# Designing a minibinder against a Paenibacillus RimI-like enzyme

The target is a ribosomal protein S18 acetylase RimI-like enzyme from Paenibacillus, or possibly one domain of it.

Target sequence: MEREIIQVTHDNKDLHELIRKLDEDLAERYSNPDDVFTVDFSDPKVKDMIFMVAYLGGTPVGCGAIRPLDEESAELKRFYVDPGFRRQGIAGAVLSALEDQAVAMNRRIMRLEAGAPQPEALRFYASKGYYEIDRFGEYTDCESSLCYEKVL

Starting binder: QDPIIIRLLDENGEPLPPVVFPEDASPEIVKASLREQAERTDDPAYRRFILFRLRRVEAAEAEEQ

This is the structural model for those sequences.
């Protein structure tokens, strides 16, 4: 079955349906909704982000995005793979494609946040070489946030 | 095995030619495929993306040795 990872514009309908599923999953995991950080698509800085959607046989099954943080680093955002399609290498392929895009924009570090309510995500990132760092940016005062980075 | 196909956009939001990654191929086959794809394109953004992936494949091999 053909596997495609497609860079999409911020208004892509498949992207937004996957983001909706991600938000539903996070809402079930977090007791305090203020601990869930999203992307505001009305922010003009969305134009600086790169979005990708993964398709399996034409079905959208996963997504992710990156945004610049500073001159050396980018941040992984909105990373999600539909649970019915996990363990088929989709998550790793989307992450690798986004890491390549960060390198192409001259960022040598990828950073991310995931909370303790997401233990499978934390295990996944650790398996891909991400290590824990101090909280950064908007996460600085969020006690449930765990922050990670990887040198690309 | 079906390859992984990467489809990117240029600076104007227009599609670039796809990048094709052979599934379950040896690192030597993957590298040869990426080099050929980089040589066949006239698009600098597409070539740059392919060359970045090629360098990451090479770095992963060096760490295993």

All structures and binding changes here are computed predictions, with no measurement to confirm them.

## The strand and its surroundings

Round 1 combines three binder mutations: Glu23→Arg, Phe49→Tyr and Arg53→Gln. Loop residue Glu23 forms a salt bridge with target Arg3. In the second helix, Phe49 rests on target Asp100 and Gln101, while Arg53 bridges to Asp100 and hydrogen-bonds to target Ser96. The variant should bind far less tightly than the starting design, which remains the parent sequence. No reliable pose emerges. Removing both salt bridges may hurt, but the mutations' effects cannot be separated.

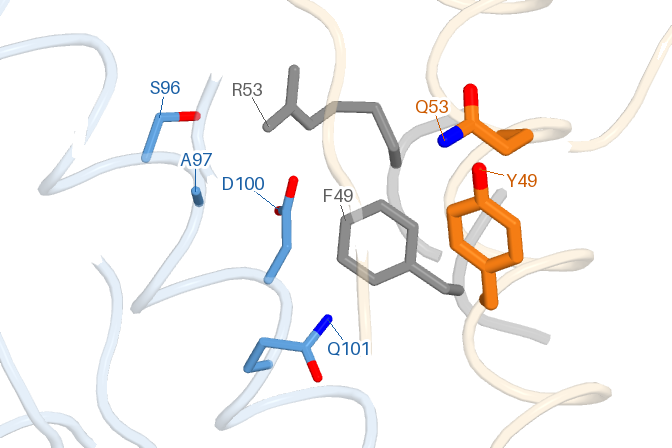
Phe49→Tyr and Arg53→Gln near target Ser96, Asp100 and Gln101, with old side chains gray, new ones orange and target residues blue. The close-ups each come from a single predicted structure, whose polar contacts are dashed; the discussion ignores those that don't recur across predictions.

Round 2 tests Ile5→Gln. Binder Ile5, in the first strand, touches target Glu2 and pairs through its backbone with target Arg3 and Ile5. Against the parent sequence, the mutation likely loses heavily on binding, and the binder's placement becomes uncertain. Isoleucine is hydrophobic and favors strands, so it may support this pairing better than glutamine.

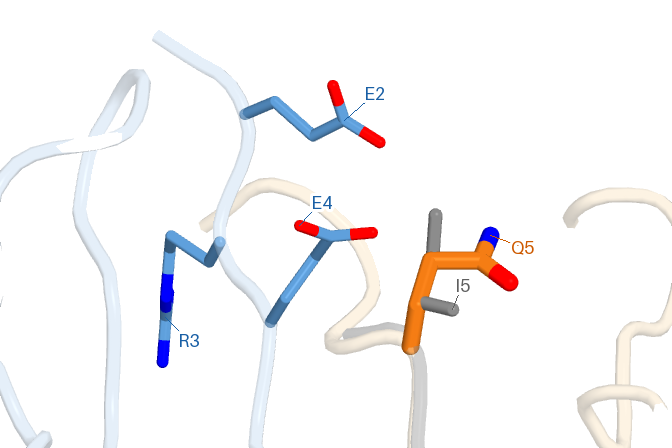
Ile5→Gln beside target Glu2, Arg3 and Glu4.

Round 3 makes Arg7→Trp on the same strand. The arginine forms a salt bridge with target Glu4, lies against target Ile6, and makes backbone hydrogen bonds with target Ile5 and Gln7. Predicted affinity decreases, and no dependable pose is found. A bulky, neutral ring presumably cannot replace the charge pairing.

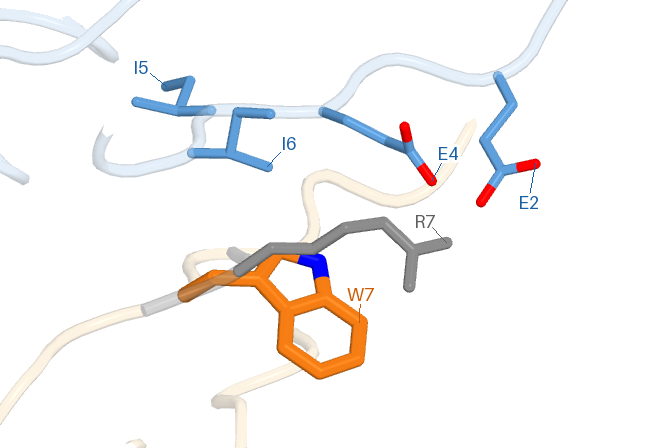
Arg7→Trp beside target Glu4, Ile5 and Ile6.

Round 4 brings Asp2→Glu, Leu8→Arg and Glu23→Asp. Binder Asp2, in the opening loop, touches target Met1 and hydrogen-bonds to its backbone. Strand residue Leu8 grazes target Gln7, Met52 and Gln101, and Glu23 pairs with target Arg3. The set is predicted to destabilize the complex greatly. With no trustworthy pose, altered reach of the acids cannot be distinguished from the new charge at position 8.

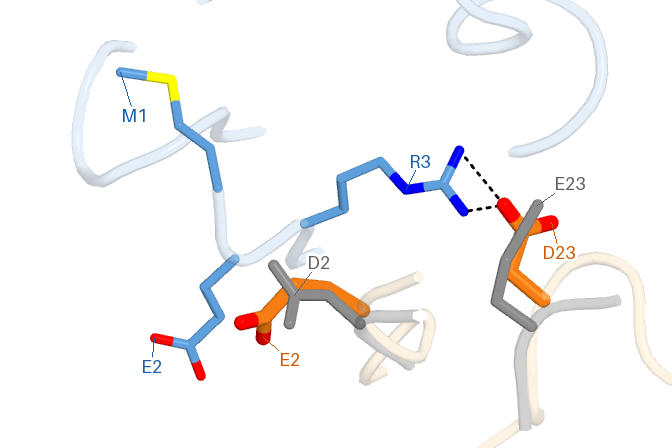
Asp2→Glu and Glu23→Asp near target Met1, Glu2 and Arg3.

## The second helix and the neighboring strand

Round 5 combines Ile5→Thr, Leu8→Phe and Phe52→Tyr. The binder's Ile5 pairs with the target strand, Leu8 makes only glancing contact, and Phe52, in the second helix, leans on target Val103. This variant should bind much more weakly than the parent sequence, and its docking is unresolved. A polar residue at position 5 echoes round 2, though either aromatic replacement could also contribute.

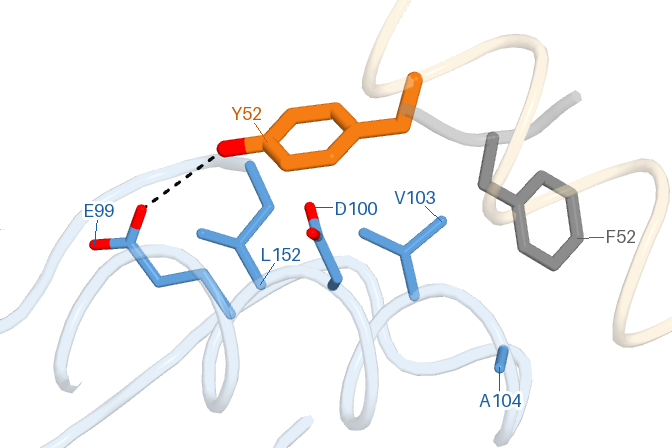
Phe52→Tyr near target Asp100, Val103 and Leu152.

Round 6 tests Phe52→His alone, changing the ring that meets target Val103. It likely wins on binding by a wide margin and becomes the parent sequence. His52 keeps the Val103 contact, reaches target Leu152 and hydrogen-bonds to target Asp100. Binder Ala45 and Arg48 settle against target Ala104, and Arg48 also meets target Asn106, while Arg53 loses its bond to target Ser96. A compact polar ring seems to suit this boundary between acidic and hydrophobic surface.

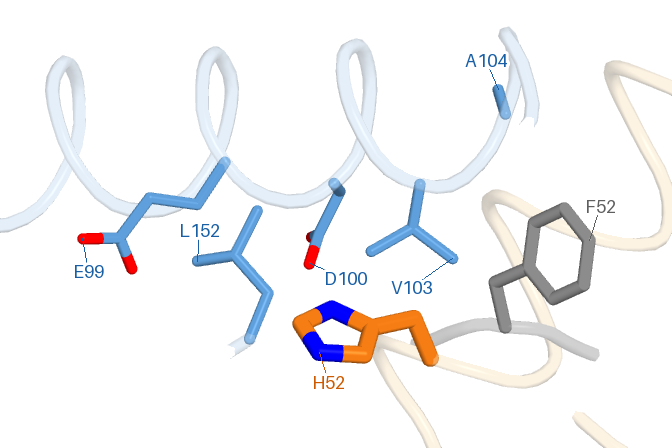
Phe52→His near target Asp100, Val103 and Leu152.

Round 7 tries Ile5→Met, Arg48→Ile and Arg53→Gln. Binder Ile5 takes part in the strand pairing, Arg48 hydrogen-bonds to target Asn106 and the Ala104 backbone, and Arg53 bridges to target Asp100. Predicted affinity falls steeply, with no credible pose. Isoleucine's side chain cannot make hydrogen bonds and glutamine cannot make a salt bridge, but the methionine may share the cost.

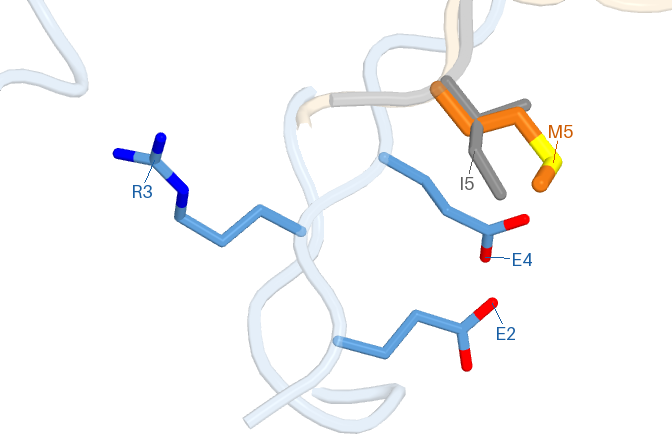
Ile5→Met beside target Glu2, Arg3 and Glu4.

Round 8 makes Arg56→Asn in the second helix. The arginine bridges to target Glu99 and Asp100, touches target Ser96 and bonds to its backbone, and sits near the like-charged target Lys150. The mutation is predicted to leave the complex about as stable, so the parent sequence stays. Asn56 merely brushes Asp100. The bridges may be worth little, perhaps because repulsion from Lys150 offsets them.

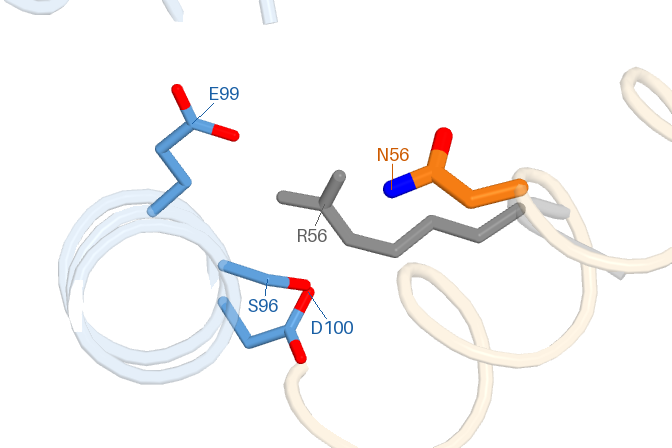
Arg56→Asn near target Ser96, Glu99 and Asp100.

Round 9 tests Ile4→Leu, at a strand position lying against target Arg3 and Ile5. The variant should bind more tightly, and it becomes the parent sequence. Leu4 touches the same residues, while binder His52 now also presses against target Asp100. The contacts do not clearly explain the gain, though leucine's different branching may fit better.

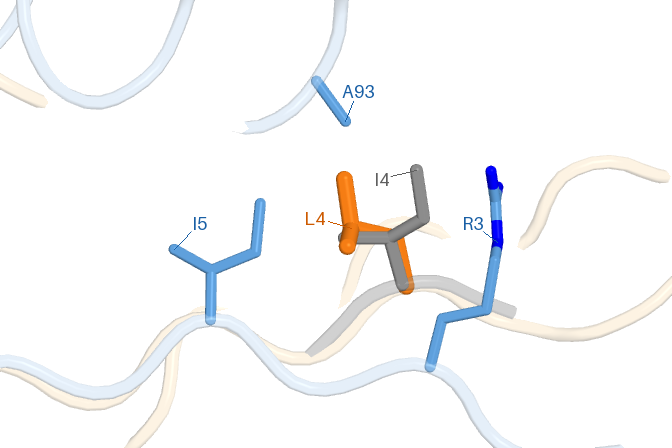
Ile4→Leu near target Arg3, Ile5 and Ala93.

Round 10 makes Phe49→Ile. The binder's ring covers Ala97, Asp100 and Gln101 on the target helix. Against the parent sequence, the mutation likely loses by a large margin. Ile49 keeps Asp100 but exchanges the other partners for target Ala104. Binder Ala45 leaves Ala104, Arg48 stops resting on target Asn106, and Pro3 loses its backbone bond to target Arg3. New contacts from binder Asp2 and Ile6 apparently cannot compensate, suggesting that the broad ring helps seat the helix.

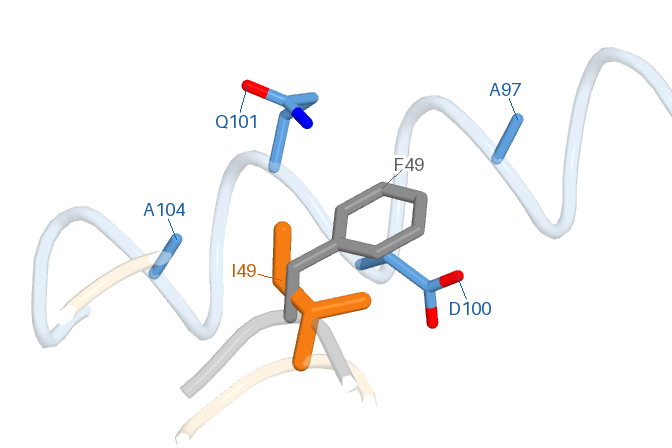
Phe49→Ile near target Ala97, Asp100, Gln101 and Ala104.

## Strand side chains and the helix face

Round 11 combines Arg7→Asp, Leu8→Tyr and Phe49→Met. Binder Arg7 pairs with target Glu4, Leu8 skims the surface, and Phe49 spans target Ala97, Asp100 and Gln101. Computed affinity decreases. Asp7 preserves the backbone pairing but puts a negative charge beside Glu4. Tyr8 lies against target Met52 and Gln101, Met49 shifts toward target Ala104, and binder His52 loses target Asp100. Repulsion and weaker helix contact may together outweigh the added packing along the strand.

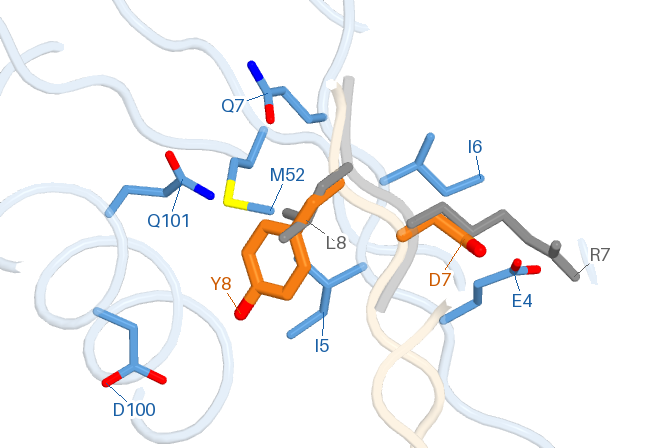
Arg7→Asp and Leu8→Tyr near target Glu4, Met52 and Gln101.

Round 12 tests Ile5→His, where the binder's isoleucine touches target Glu2 and pairs with the target backbone. The mutation is expected to destabilize the complex. His5 keeps the backbone bonds to target Arg3 and Ile5 but loses the Glu2 contact. As with glutamine, the side chain seems to matter even where the main chain supplies the hydrogen bonds.

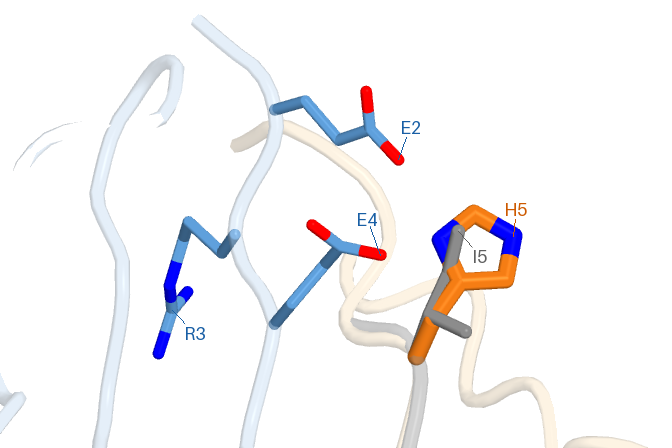
Ile5→His beside target Glu2, Arg3 and Glu4.

Round 13 makes Arg56→Tyr, replacing the binder's partner for target Ser96, Glu99 and Asp100. The variant should bind far less tightly than the parent sequence. Tyr56 finds no lasting contact with the target. Lost salt bridges alone cannot explain this, since asparagine gives them up too, so the bulky ring may be poorly accommodated.

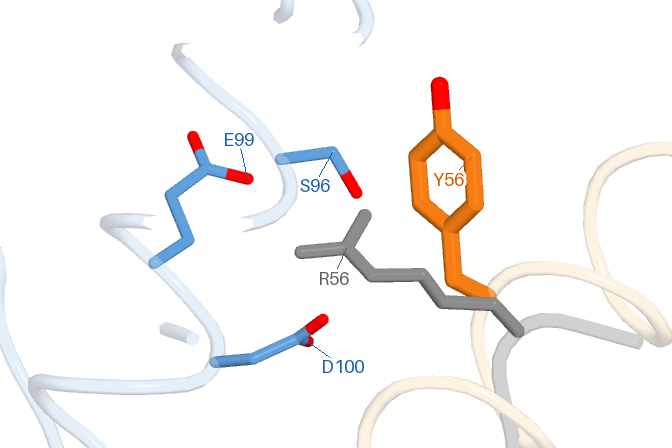
Arg56→Tyr near target Ser96, Glu99 and Asp100.

## The opening loop, first helix and strand

Round 14 brings Asp2→Ile, Val30→Gln and Pro44→Glu. Binder Asp2 touches target Met1 and bonds to its backbone, while Val30 and Pro44, in the first and second helices, have no persistent target contact. The trio likely wins decisively on binding and becomes the parent sequence. Ile2 rests on target Met1 and Glu2, and Gln30 and Glu44 remain out of contact. Binder Pro3 loses its backbone bond, and His52 packs less against target Asp100. Removing an acid near Glu2 may help, as may better helix formation, but no mutation is tested alone.

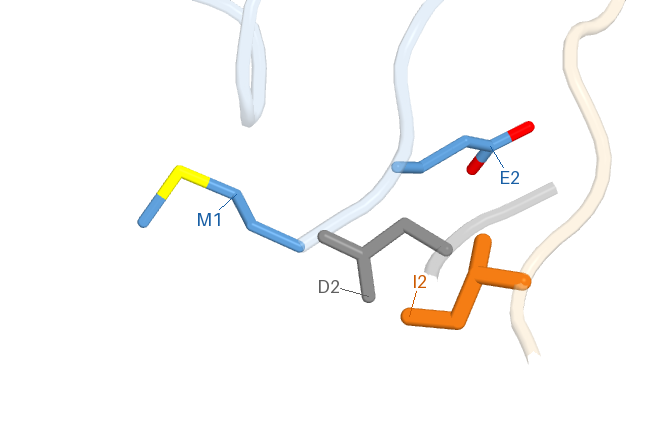
Asp2→Ile beside target Met1 and Glu2.

Round 15 tests Gln1→Asn at the binder's tip, which has no regular contact with the target. Predicted affinity is maintained, and the parent sequence is kept. Asn1 is equally detached, so shortening the amide probably matters little.

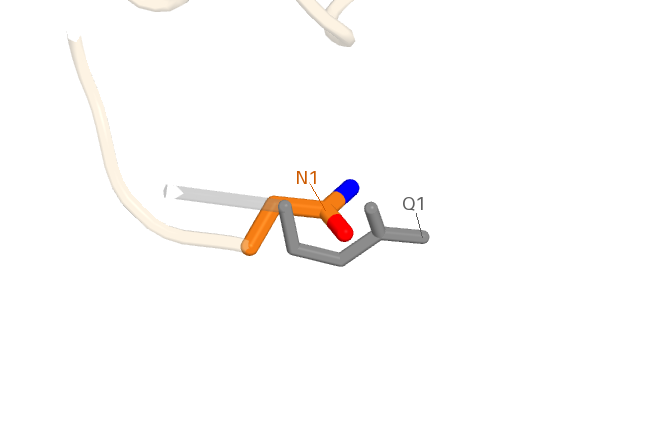
Gln1→Asn, with no target residue close enough to draw.

Round 16 makes Ile6→Gln, at a strand position only lightly touching target Ile5 and Met52. The mutation is predicted to destabilize the complex severely. Gln6 grazes target Ile5 and Ala97. Binder Ala45 loses target Ala104, His52 loses target Leu152, and Arg56 loses its bond to target Ser96. These distant changes suggest that isoleucine helps hold the strand and helix in position.

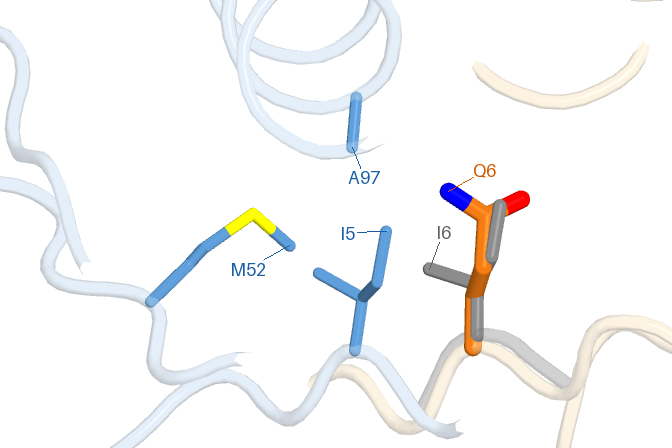
Ile6→Gln near target Ile5, Met52 and Ala97.

Round 17 tests Ile29→Val in the binder's first helix, where the isoleucine does not engage the target. The variant should bind about as well as the parent sequence, and it is not carried forward. Val29 also stays clear, consistent with a conservative change outside the interface.

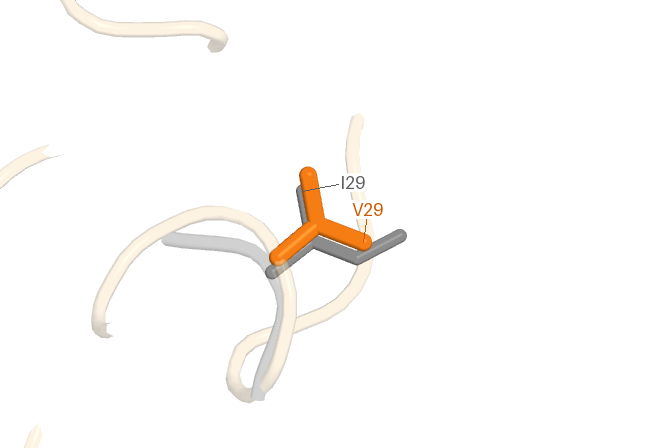
Ile29→Val, with no target residue near enough to show.

Round 18 combines Arg7→Tyr, Leu8→Gln and Phe49→Thr. Binder Arg7 bridges to target Glu4, Leu8 is marginally in contact, and Phe49 covers target Ala97, Asp100 and Gln101. Against the parent sequence, the set likely loses badly. Tyr7 hydrogen-bonds to Glu4 and Gln8 to Gln101, while Thr49 meets Asp100 and target Ala104, and neighboring helix contacts rearrange. The new hydrogen bonds probably cannot repay the loss of both salt bridge and ring.

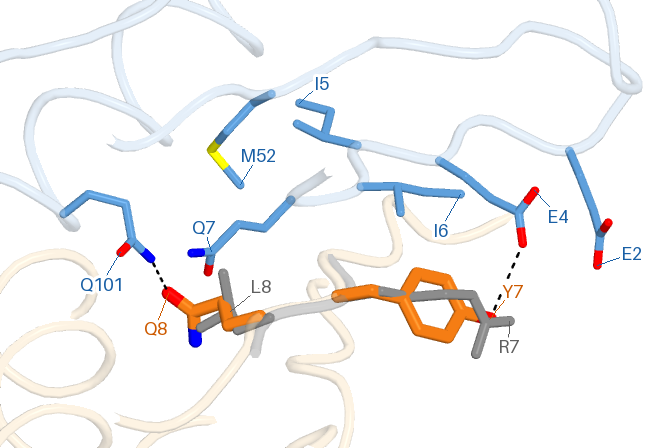
Arg7→Tyr and Leu8→Gln near target Glu4, Ile6 and Gln101.

## What the target wants

The best design comes from round 14 and carries Asp2→Ile, Ile4→Leu, Val30→Gln, Pro44→Glu and Phe52→His. It has a confidently modelled interface and is predicted to bind far more tightly than the start.

Final binder: QIPLIIRLLDENGEPLPPVVFPEDASPEIQKASLREQAERTDDEAYRRFILHRLRRVEAAEAEEQ

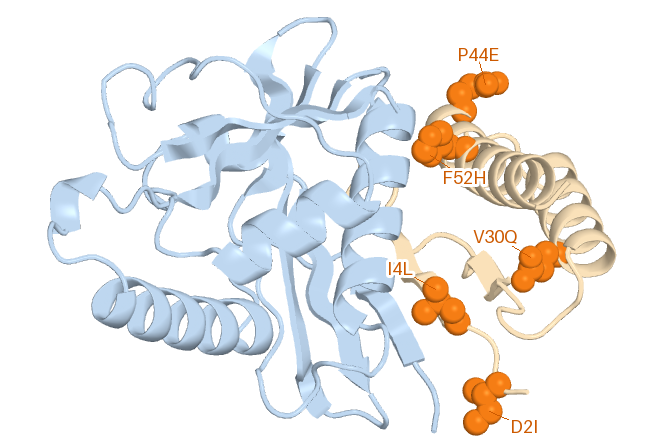
The final complex, with the target pale blue, the binder pale orange and side chains that differ from the start as orange spheres.

The predictions favor a binder strand that pairs with target Arg3, Ile5 and Gln7. It does best with leucine at position 4, isoleucine at 5 and 6, and a positive Arg7 facing target Glu4. Hydrophobic Ile2 beside target Met1 and acidic Glu23 opposite target Arg3 belong to the best design, though neither is tested alone.

Against the target helix, the predictions favor the broad ring of binder Phe49 over Ala97, Asp100 and Gln101, and a compact, polar His52 between Asp100, Val103 and Leu152. Binder Arg48 and Arg53 add polar links to target Asn106 and Asp100, with their individual worth unresolved. Position 56 accepts arginine or asparagine, and positions 1 and 29 tolerate conservative changes.

The predictions argue against polar replacements at binder positions 5 and 6, giving up the charge at 7 or the phenylalanine at 49, and placing tyrosine at 56.